Designing a minibinder for a bacterial JAB domain-containing protein

A site rich in β-strands poses a double chemical problem: backbone groups need hydrogen-bond partners, while the side chains around them need neighbours of suitable size and polarity. The target here is a bacterial JAB domain-containing protein, and the 65-residue binder meets it with a strand that pairs with target strands on both sides, supported by loops and two helices. All structures and binding effects described here are computed, not measured.

Target sequence: MLFIELISLGTINATLVEPMEVFSLALQKRAVKIMLCHNHPSGELTPSENDKNLTDRLIQVGIIVNTHVIDHLIISDKSYLSFANTGLLQELEKSTKYVPKYVLEQRLKKEAAEIAKRNEKIEIAKNLKRKGIDTGTIADSTGLTIEEVEKLRVKNK

Starting binder: MSDYVFPKNGDQWLVVLIADDKRSELRALQELARNVADINPELKRTLEERARQVEREIEEEEAAQ

Co-folded model of the target and the binder:
């Protein structure tokens, strides 16, 4: 069941959002996930220190009460920023550091894609090995080393 | 159920509360898309596209049952 609730209006100096009020409402509505949305009429998408501190507090309380913050969107008239898409949400979940690691996120994304491609090649190699294809041919076809192919365990079912 | 539209000139925070199911997530994406339509048409389209992806996942799960 979806509920959208206004929890705060921004001020010139600060936006006041209390975790107790957010999670008390989430409990009443039986929510297990929350998403935060915050507009910046100025067009600035960079999270402020207050934005990051509030988000960190809500994440930490949410872990304790099993009502997880799944994203925070900062919205302007021309674009938006997602804490989850930029890796900032994950950083706040693991530490209190607020320095974005967008470059590391791109590197990890590339590494994850390469691991997925390799895992696909391993599955192909297992299928070929089960069919009795020789190790050298499997290695040439998949790009795995001969040693890697020899270590693969296969079922003859 | 509350409907709320972001003001064009206000600095506001919304909390979207989602129950434990993909249909609740689908509704959340669709409702948020409506709430941002006047502020950010590009985000509206992105949220609608993500909602279609969730809808396909629901259909795939139901077909697998």
């Amino acid at each position: 069941m979806l509920f959208i609730e206004l929890i705060s209006l921004g001020t010139i100096n600060a936006t006041l959002v209390e975790p107790m009020e957010v999670f008390s409402l989430a409990l009443q509505k039986r929510a297990v996930k929350i998403m935060l949305c915050h507009n910046h009429p100025s067009g600035e998408l960079t999270p402020s220190e207050n934005d990051k501190n509030l988000t960190d507090r809500l994440i930490q309380v949410g872990i304790i009460v099993n009502t997880h913050v799944i994203d925070h969107l900062i919205i302007s008239d021309k674009s938006y920023l997602s804490f989850a898409n930029t890796g900032l949400l994950q950083e706040l979940e693991k530490s209190t550091k607020y320095v974005p690691k967008y470059v590391l996120e791109q590197r990890l994304k590339k590494e994850a894609a390469e691991i997925a491609k390799r895992n696909e090649k391993i599955e192909i190699a297992k299928n070929l090995k089960r069919k009795g294809i020789d190790t050298g041919t499997i290695a040439d076809s998949t790009g795995l080393t001969i040693e890697e192919v020899e270590k693969l365990r296969v079922k003859n079912k | 159920m509350s409907d709320y539209v972001f003001p064009k000139n206000g600095d506001q925070w919304l909390v979207v509360l989602i129950a434990d199911d993909k249909r609740s997530e689908l509704r959340a994406l669709q409702e948020l898309a409506r709430n941002v339509a006047d502020i950010n048409p590009e985000l509206k389209r992105t949220l609608e596209e993500r909602a279609r992806q969730v809808e396909r996942e629901i259909e795939e799960e139901e077909a697998a049952q």

Each mutant is made from the running best, initially the starting binder, and compared with it. Changes are always in the binder and come in pairs, so neither can be judged alone.

1. True or false: Met1→Trp/Leu17→Phe would boost affinity for the target. Prediction: false; affinity stays about level. On the binder's strand, Phe17 keeps leucine's backbone bond to target Phe3 and its packing against target Leu25, Ala26, Lys29, Ala31 and Ile34, but trades packing on Phe3 for Glu5. Terminal Trp1, like methionine, only grazes the target. Neither change is kept.

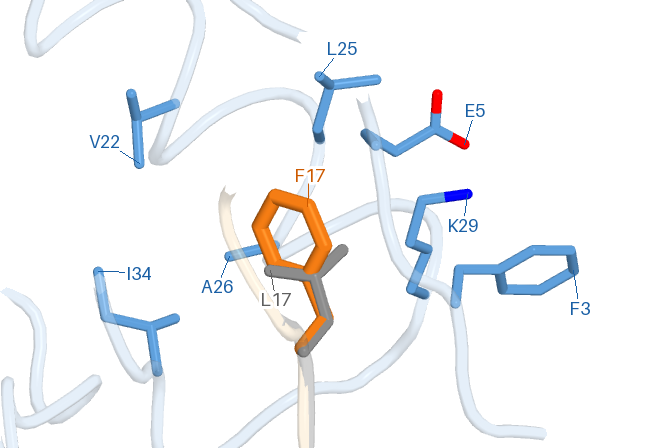
Leu17→Phe near target Phe3, Glu5, Leu25 and Ile34, with the old side chain gray, the new one orange and target residues blue. Throughout, dashed lines are the polar contacts of just the one model drawn; the text counts only contacts that most of the models share.

2. Is Trp13→Glu/Val15→Ile bad news for binding? Prediction: yes, very bad news, and no reliable bound structure emerges. Both positions lie in the strand, where Trp13 touches target Ile7, Val17, His38 and Leu54, among others, and Val15 touches target Ile7 and Ile34. Replacing a broad ring with a carboxylate in these largely nonpolar surroundings is the likelier cause.

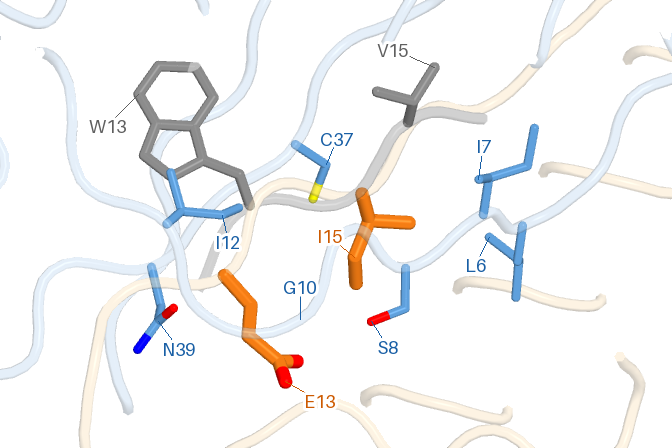
Trp13→Glu/Val15→Ile with target Leu6, Ile7, Ser8 and Cys37.

3. Would you expect Asp11→Glu/Gln12→Ala to loosen the binder's hold? Prediction: no, it tightens it. At the start of the strand, the longer Glu11 exchanges a hydrogen bond to target His38 for packing on target Pro41. Ala12 gives up glutamine's contacts with target Leu6 and Leu9, though its backbone still bonds to target Asn39. These contacts do not readily explain the gain. This mutant becomes the running best.

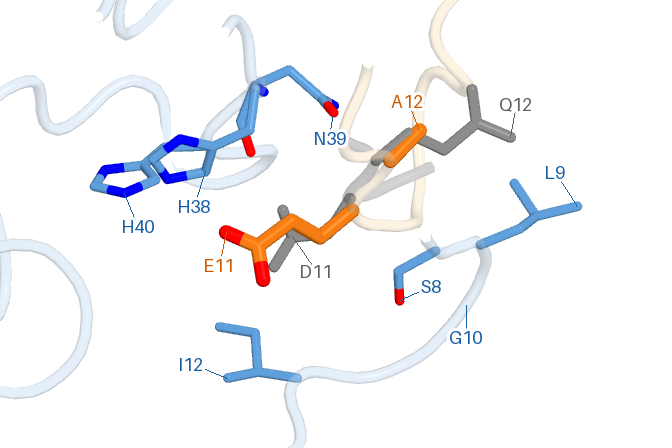
Asp11→Glu/Gln12→Ala beside target Leu9, Gly10, His38 and Asn39.

4. True or false: Asp3→Pro/Leu43→Ala would raise affinity. Prediction: false; affinity goes down. Loop position 3 makes no lasting contact either way. In the second helix, Leu43 covers target Leu73, Ile75 and Tyr80, whereas alanine reaches only Tyr80. Uncovering this hydrophobic patch probably accounts for the loss.

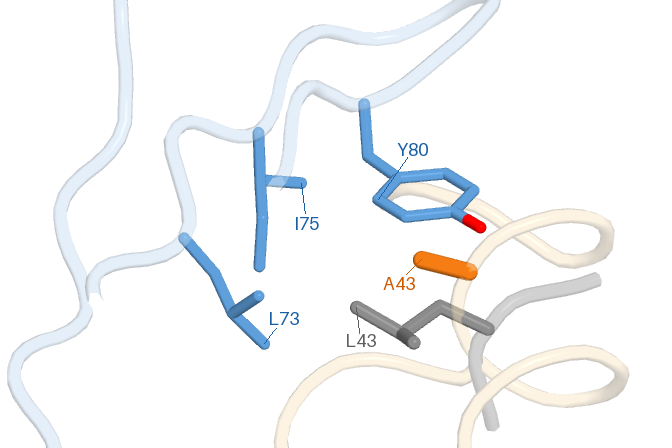
Leu43→Ala facing target Leu73, Ile75 and Tyr80.

5. Does Val36→Thr/Asn40→Phe spell trouble for binding? Prediction: yes, serious trouble, with the binder no longer placed convincingly. Val36, in the first helix, merely brushes target Ile75, but the loop residue Asn40 hydrogen-bonds to the backbone of target Ser76 and Ser79. A phenyl ring cannot supply those bonds, which may explain the result.

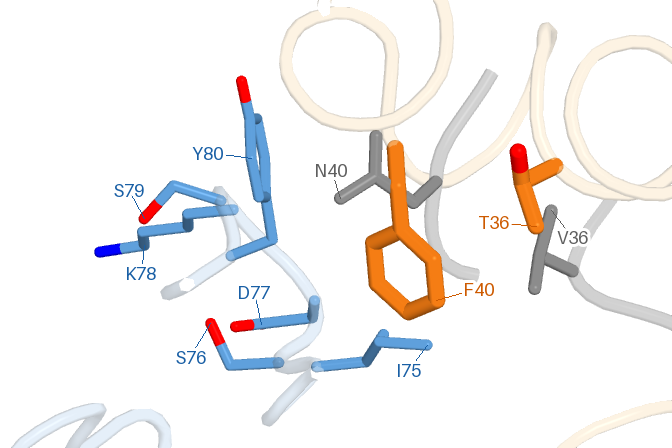
Val36→Thr/Asn40→Phe near target Ile75, Ser76 and Ser79.

6. Should Pro7→Ala/Arg27→Ser weaken the binder's grip? Prediction: no, the grip is essentially unchanged. Ala7 loses proline's packing on target Leu9 but preserves the loop's backbone bond to target Asn39. In the first helix, Ser27 touches target Leu2 where arginine touched Phe3. These side-chain contacts appear dispensable, but the running best stays.

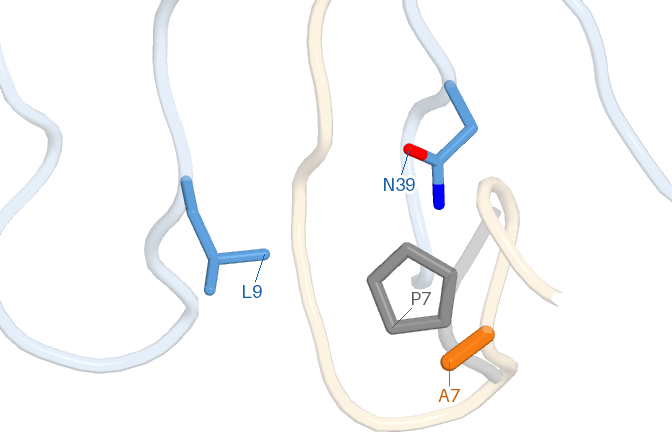
Pro7→Ala beside target Leu9 and Asn39.

7. True or false: Leu14→Val/Leu43→Asn would strengthen binding. Prediction: false; affinity falls sharply. The shorter Val14 keeps the strand's backbone pairing with target Cys37 but no longer reaches target Ile4 and Leu6. Polar Asn43 touches target Ile75 and Ser76, leaving Leu73 and Tyr80, and the binder shifts position. Weakening two hydrophobic anchors together is a plausible cause.

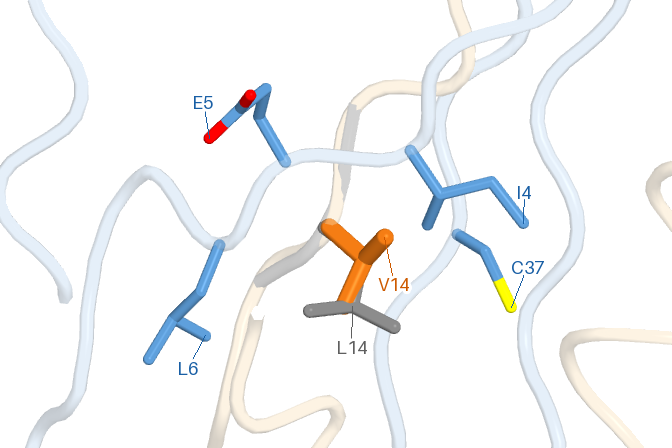
Leu14→Val with target Ile4, Glu5, Leu6 and Cys37.

8. Is Leu17→Phe/Ala19→Glu bad news for the interaction? Prediction: no, it is good news. Phe17 adds target Glu5 and Ile34 to leucine's contacts in this design. Just beyond the strand, Glu19 packs against target Met1 and Arg30, where alanine only skimmed the surface. A carboxylate may suit the neighbourhood of target Lys29 and Arg30, although no salt bridge appears. Phe17 brought no gain in mutant 1, but its companions differed there, so the credit remains uncertain. Both changes are carried forward.

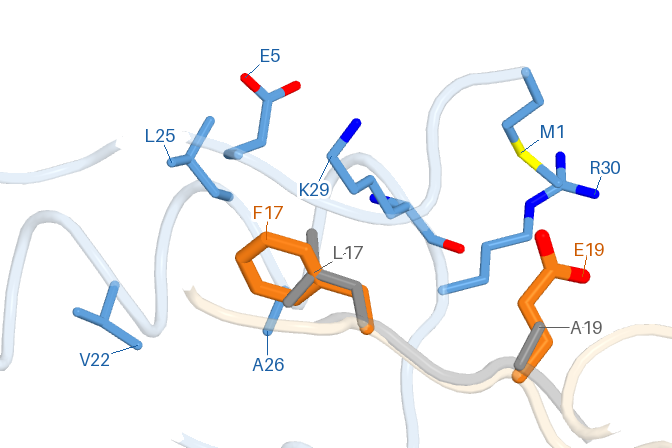
Leu17→Phe/Ala19→Glu among target Met1, Glu5, Leu25, Lys29 and Arg30.

9. Would you expect Trp13→Val/Asn40→Glu to loosen the hold? Prediction: yes, drastically, leaving no dependable model of the complex. Valine is nonpolar but probably too small to span target Val17, His38, Leu54 and His72 as tryptophan does. Glutamate lacks asparagine's side-chain hydrogen-bond donor for the backbone at target Ser76 and Ser79. Either loss could be responsible.

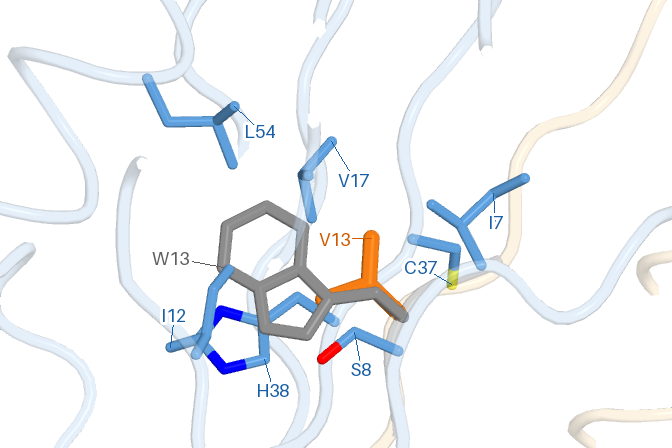
Trp13→Val near target Ile7, Val17, His38 and Leu54.

10. True or false: Glu11→Asp/Glu19→Tyr would improve affinity. Prediction: false; affinity drops steeply. Asp11 keeps its backbone bond to target Gly10 but loses Pro41. Tyr19 touches more than glutamate did, adding target Phe3, Lys29 and Ala31. The lost charge beside target Arg30 may matter, as may contacts lost elsewhere with target Ile4 and Ile75, but the size of the drop is not clearly explained.

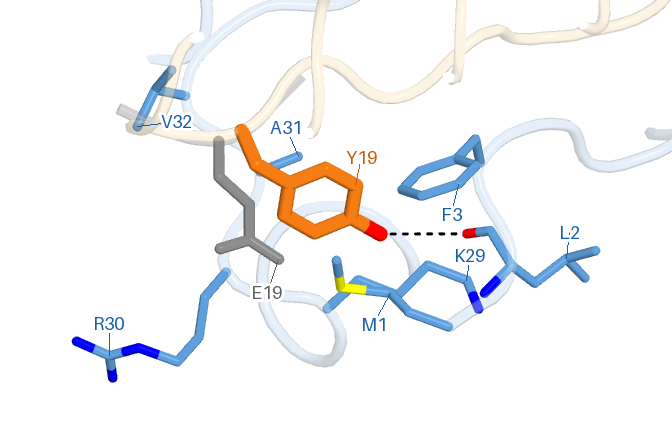
Glu19→Tyr with target Met1, Phe3, Lys29, Arg30 and Ala31.

11. Would Glu19→Ala/Asn35→Phe harm binding? Prediction: yes, it does harm. Ala19 gives up the packing on target Met1 and Arg30, while Phe35, in the first helix, settles against target Ile4, which asparagine hardly reached. Together with mutants 8 and 10, this suggests that position 19 prefers glutamate.

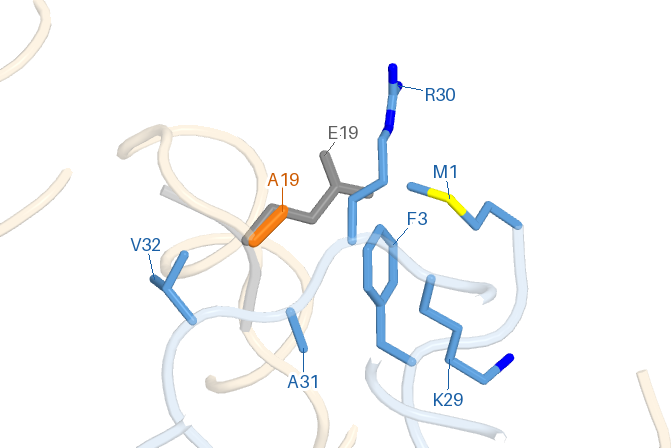
Glu19→Ala near target Met1, Lys29 and Arg30.

12. Is Phe17→Glu/Ala28→Leu likely to slacken the grip? Prediction: yes, severely, and the binder's placement becomes uncertain. Phe17 lies against target Leu25, Ala26, Ala31 and Ile34, near target Glu5, so a negative charge there is probably costly. Ala28, in the first helix, has only glancing contact with target Phe3 and Ile4, and leucine's bulk might also interfere.

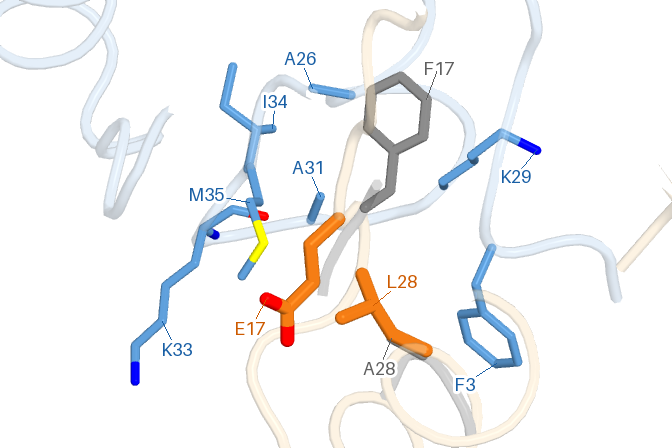
Phe17→Glu/Ala28→Leu laid onto the earlier design's pose, with target Phe3, Ala26, Lys29 and Ile34.

13. True or false: Val15→Glu/Glu42→Asp would boost affinity. Prediction: false; affinity declines. Glu15 retains the backbone pairing with target Glu5 and contact with target Ile7 and Val22, but loses valine's packing on Ile34 and Leu36. Position 42, in the second helix, stays marginal to target Lys78. A charge among hydrophobic side chains is again the likely problem.

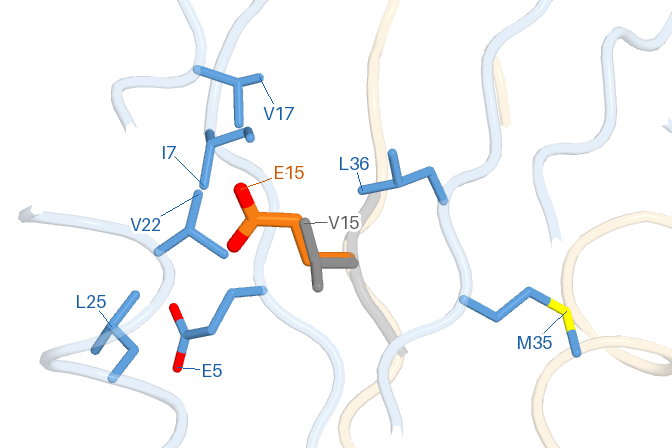
Val15→Glu amid target Glu5, Ile7, Val22 and Leu36.

14. Is Glu11→Tyr/Ile39→Lys bad news for binding? Prediction: no, it is good news. Tyr11 keeps the backbone bond to target Gly10 and extends the packing from Pro41 to Ile12 and His40. Loop residue Lys39 abandons isoleucine's contact with target Ile75 and only brushes Asp77. The ring's broader coverage seems the likelier benefit. This mutant becomes the running best.

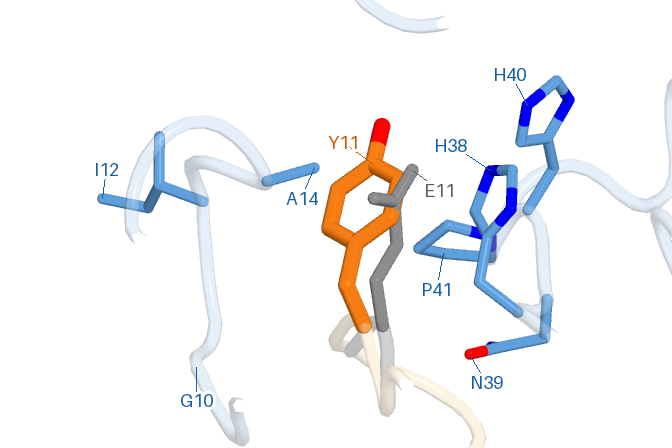
Glu11→Tyr beside target Gly10, Ile12, His40 and Pro41.

15. Would you expect Tyr11→Arg/Lys39→Tyr to loosen the hold? Prediction: yes, it loosens. Arg11 forms a salt bridge with target Asp51 but loses Ile12 and His40. Tyr39 gains packing on target Asn39, Ile75, Ser76 and Asp77, while binder Glu25 loses its salt bridge to target Lys33. The new contacts apparently do not repay the losses.

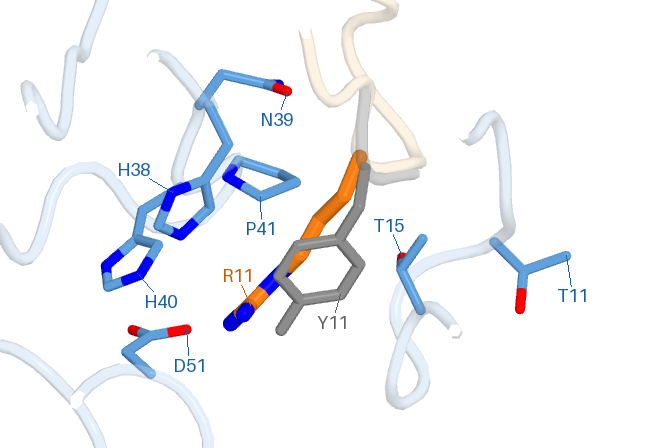
Tyr11→Arg with target His40, Pro41 and Asp51.

16. True or false: Leu14→Ile/Lys39→Val would increase affinity. Prediction: false; affinity goes down. Ile14 retains target Ile4 and Leu6 and adds packing on Glu5 and Cys37, while Val39, like lysine, scarcely meets the target. The salt bridge from binder Glu25 to target Lys33 again disappears. Branching close to the backbone may fit position 14 poorly, as with valine in mutant 7, but the contacts leave this unresolved.

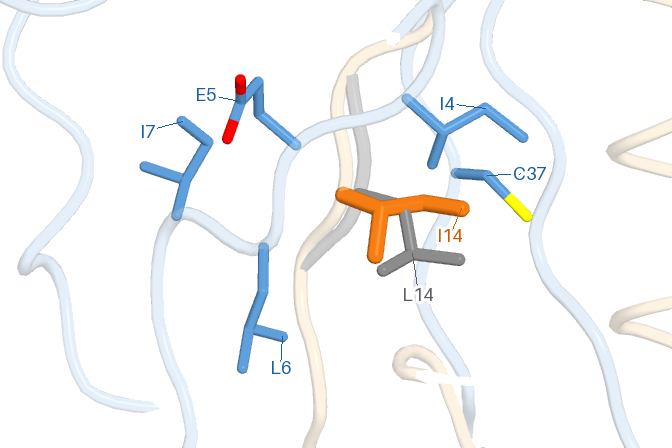
Leu14→Ile against target Ile4, Glu5, Leu6 and Cys37.

The overall best is mutant 14, predicted to bind far better than the starting binder, with a confidently modelled interface. Its net changes are Asp11→Tyr/Gln12→Ala/Leu17→Phe/Ala19→Glu/Ile39→Lys.

Final binder: MSDYVFPKNGYAWLVVFIEDDKRSELRALQELARNVADKNPELKRTLEERARQVEREIEEEEAAQ

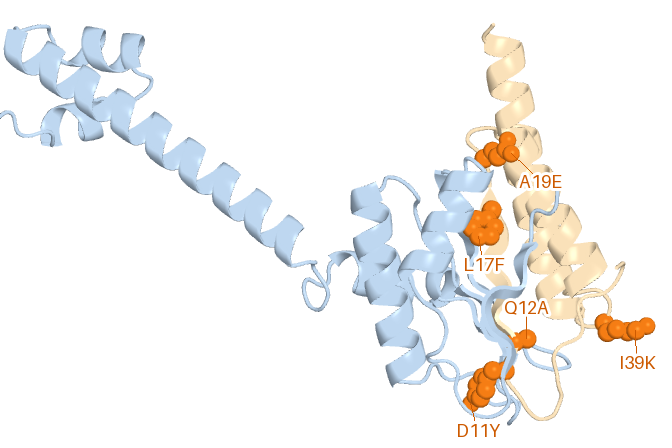
The final complex, with the target pale blue, the binder pale orange and side chains that differ from the start as orange spheres.

The predictions favor a binder whose strand, residues 11 to 18, pairs with the target backbone on both sides and carries mostly hydrophobic side chains. They favor tyrosine at 11 against target Ile12, His40 and Pro41, tryptophan at 13 against target Val17, His38 and Leu54, leucine at 14 over target Ile4 and Leu6, valine at 15 by target Ile7 and Ile34, and phenylalanine or leucine at 17 beside target Leu25. Beyond the strand, they favor glutamate at 19 near target Arg30, asparagine at 40 for the backbone of target Ser76 and Ser79, and leucine at 43 on target Leu73, Ile75 and Tyr80.

With the caution that every change had a partner, the predictions argue against negative charge at 13, 15 or 17, smaller side chains at 13, 14 or 43, and losing the hydrogen-bond donor at 40. Extra contacts alone do not ensure better predicted binding.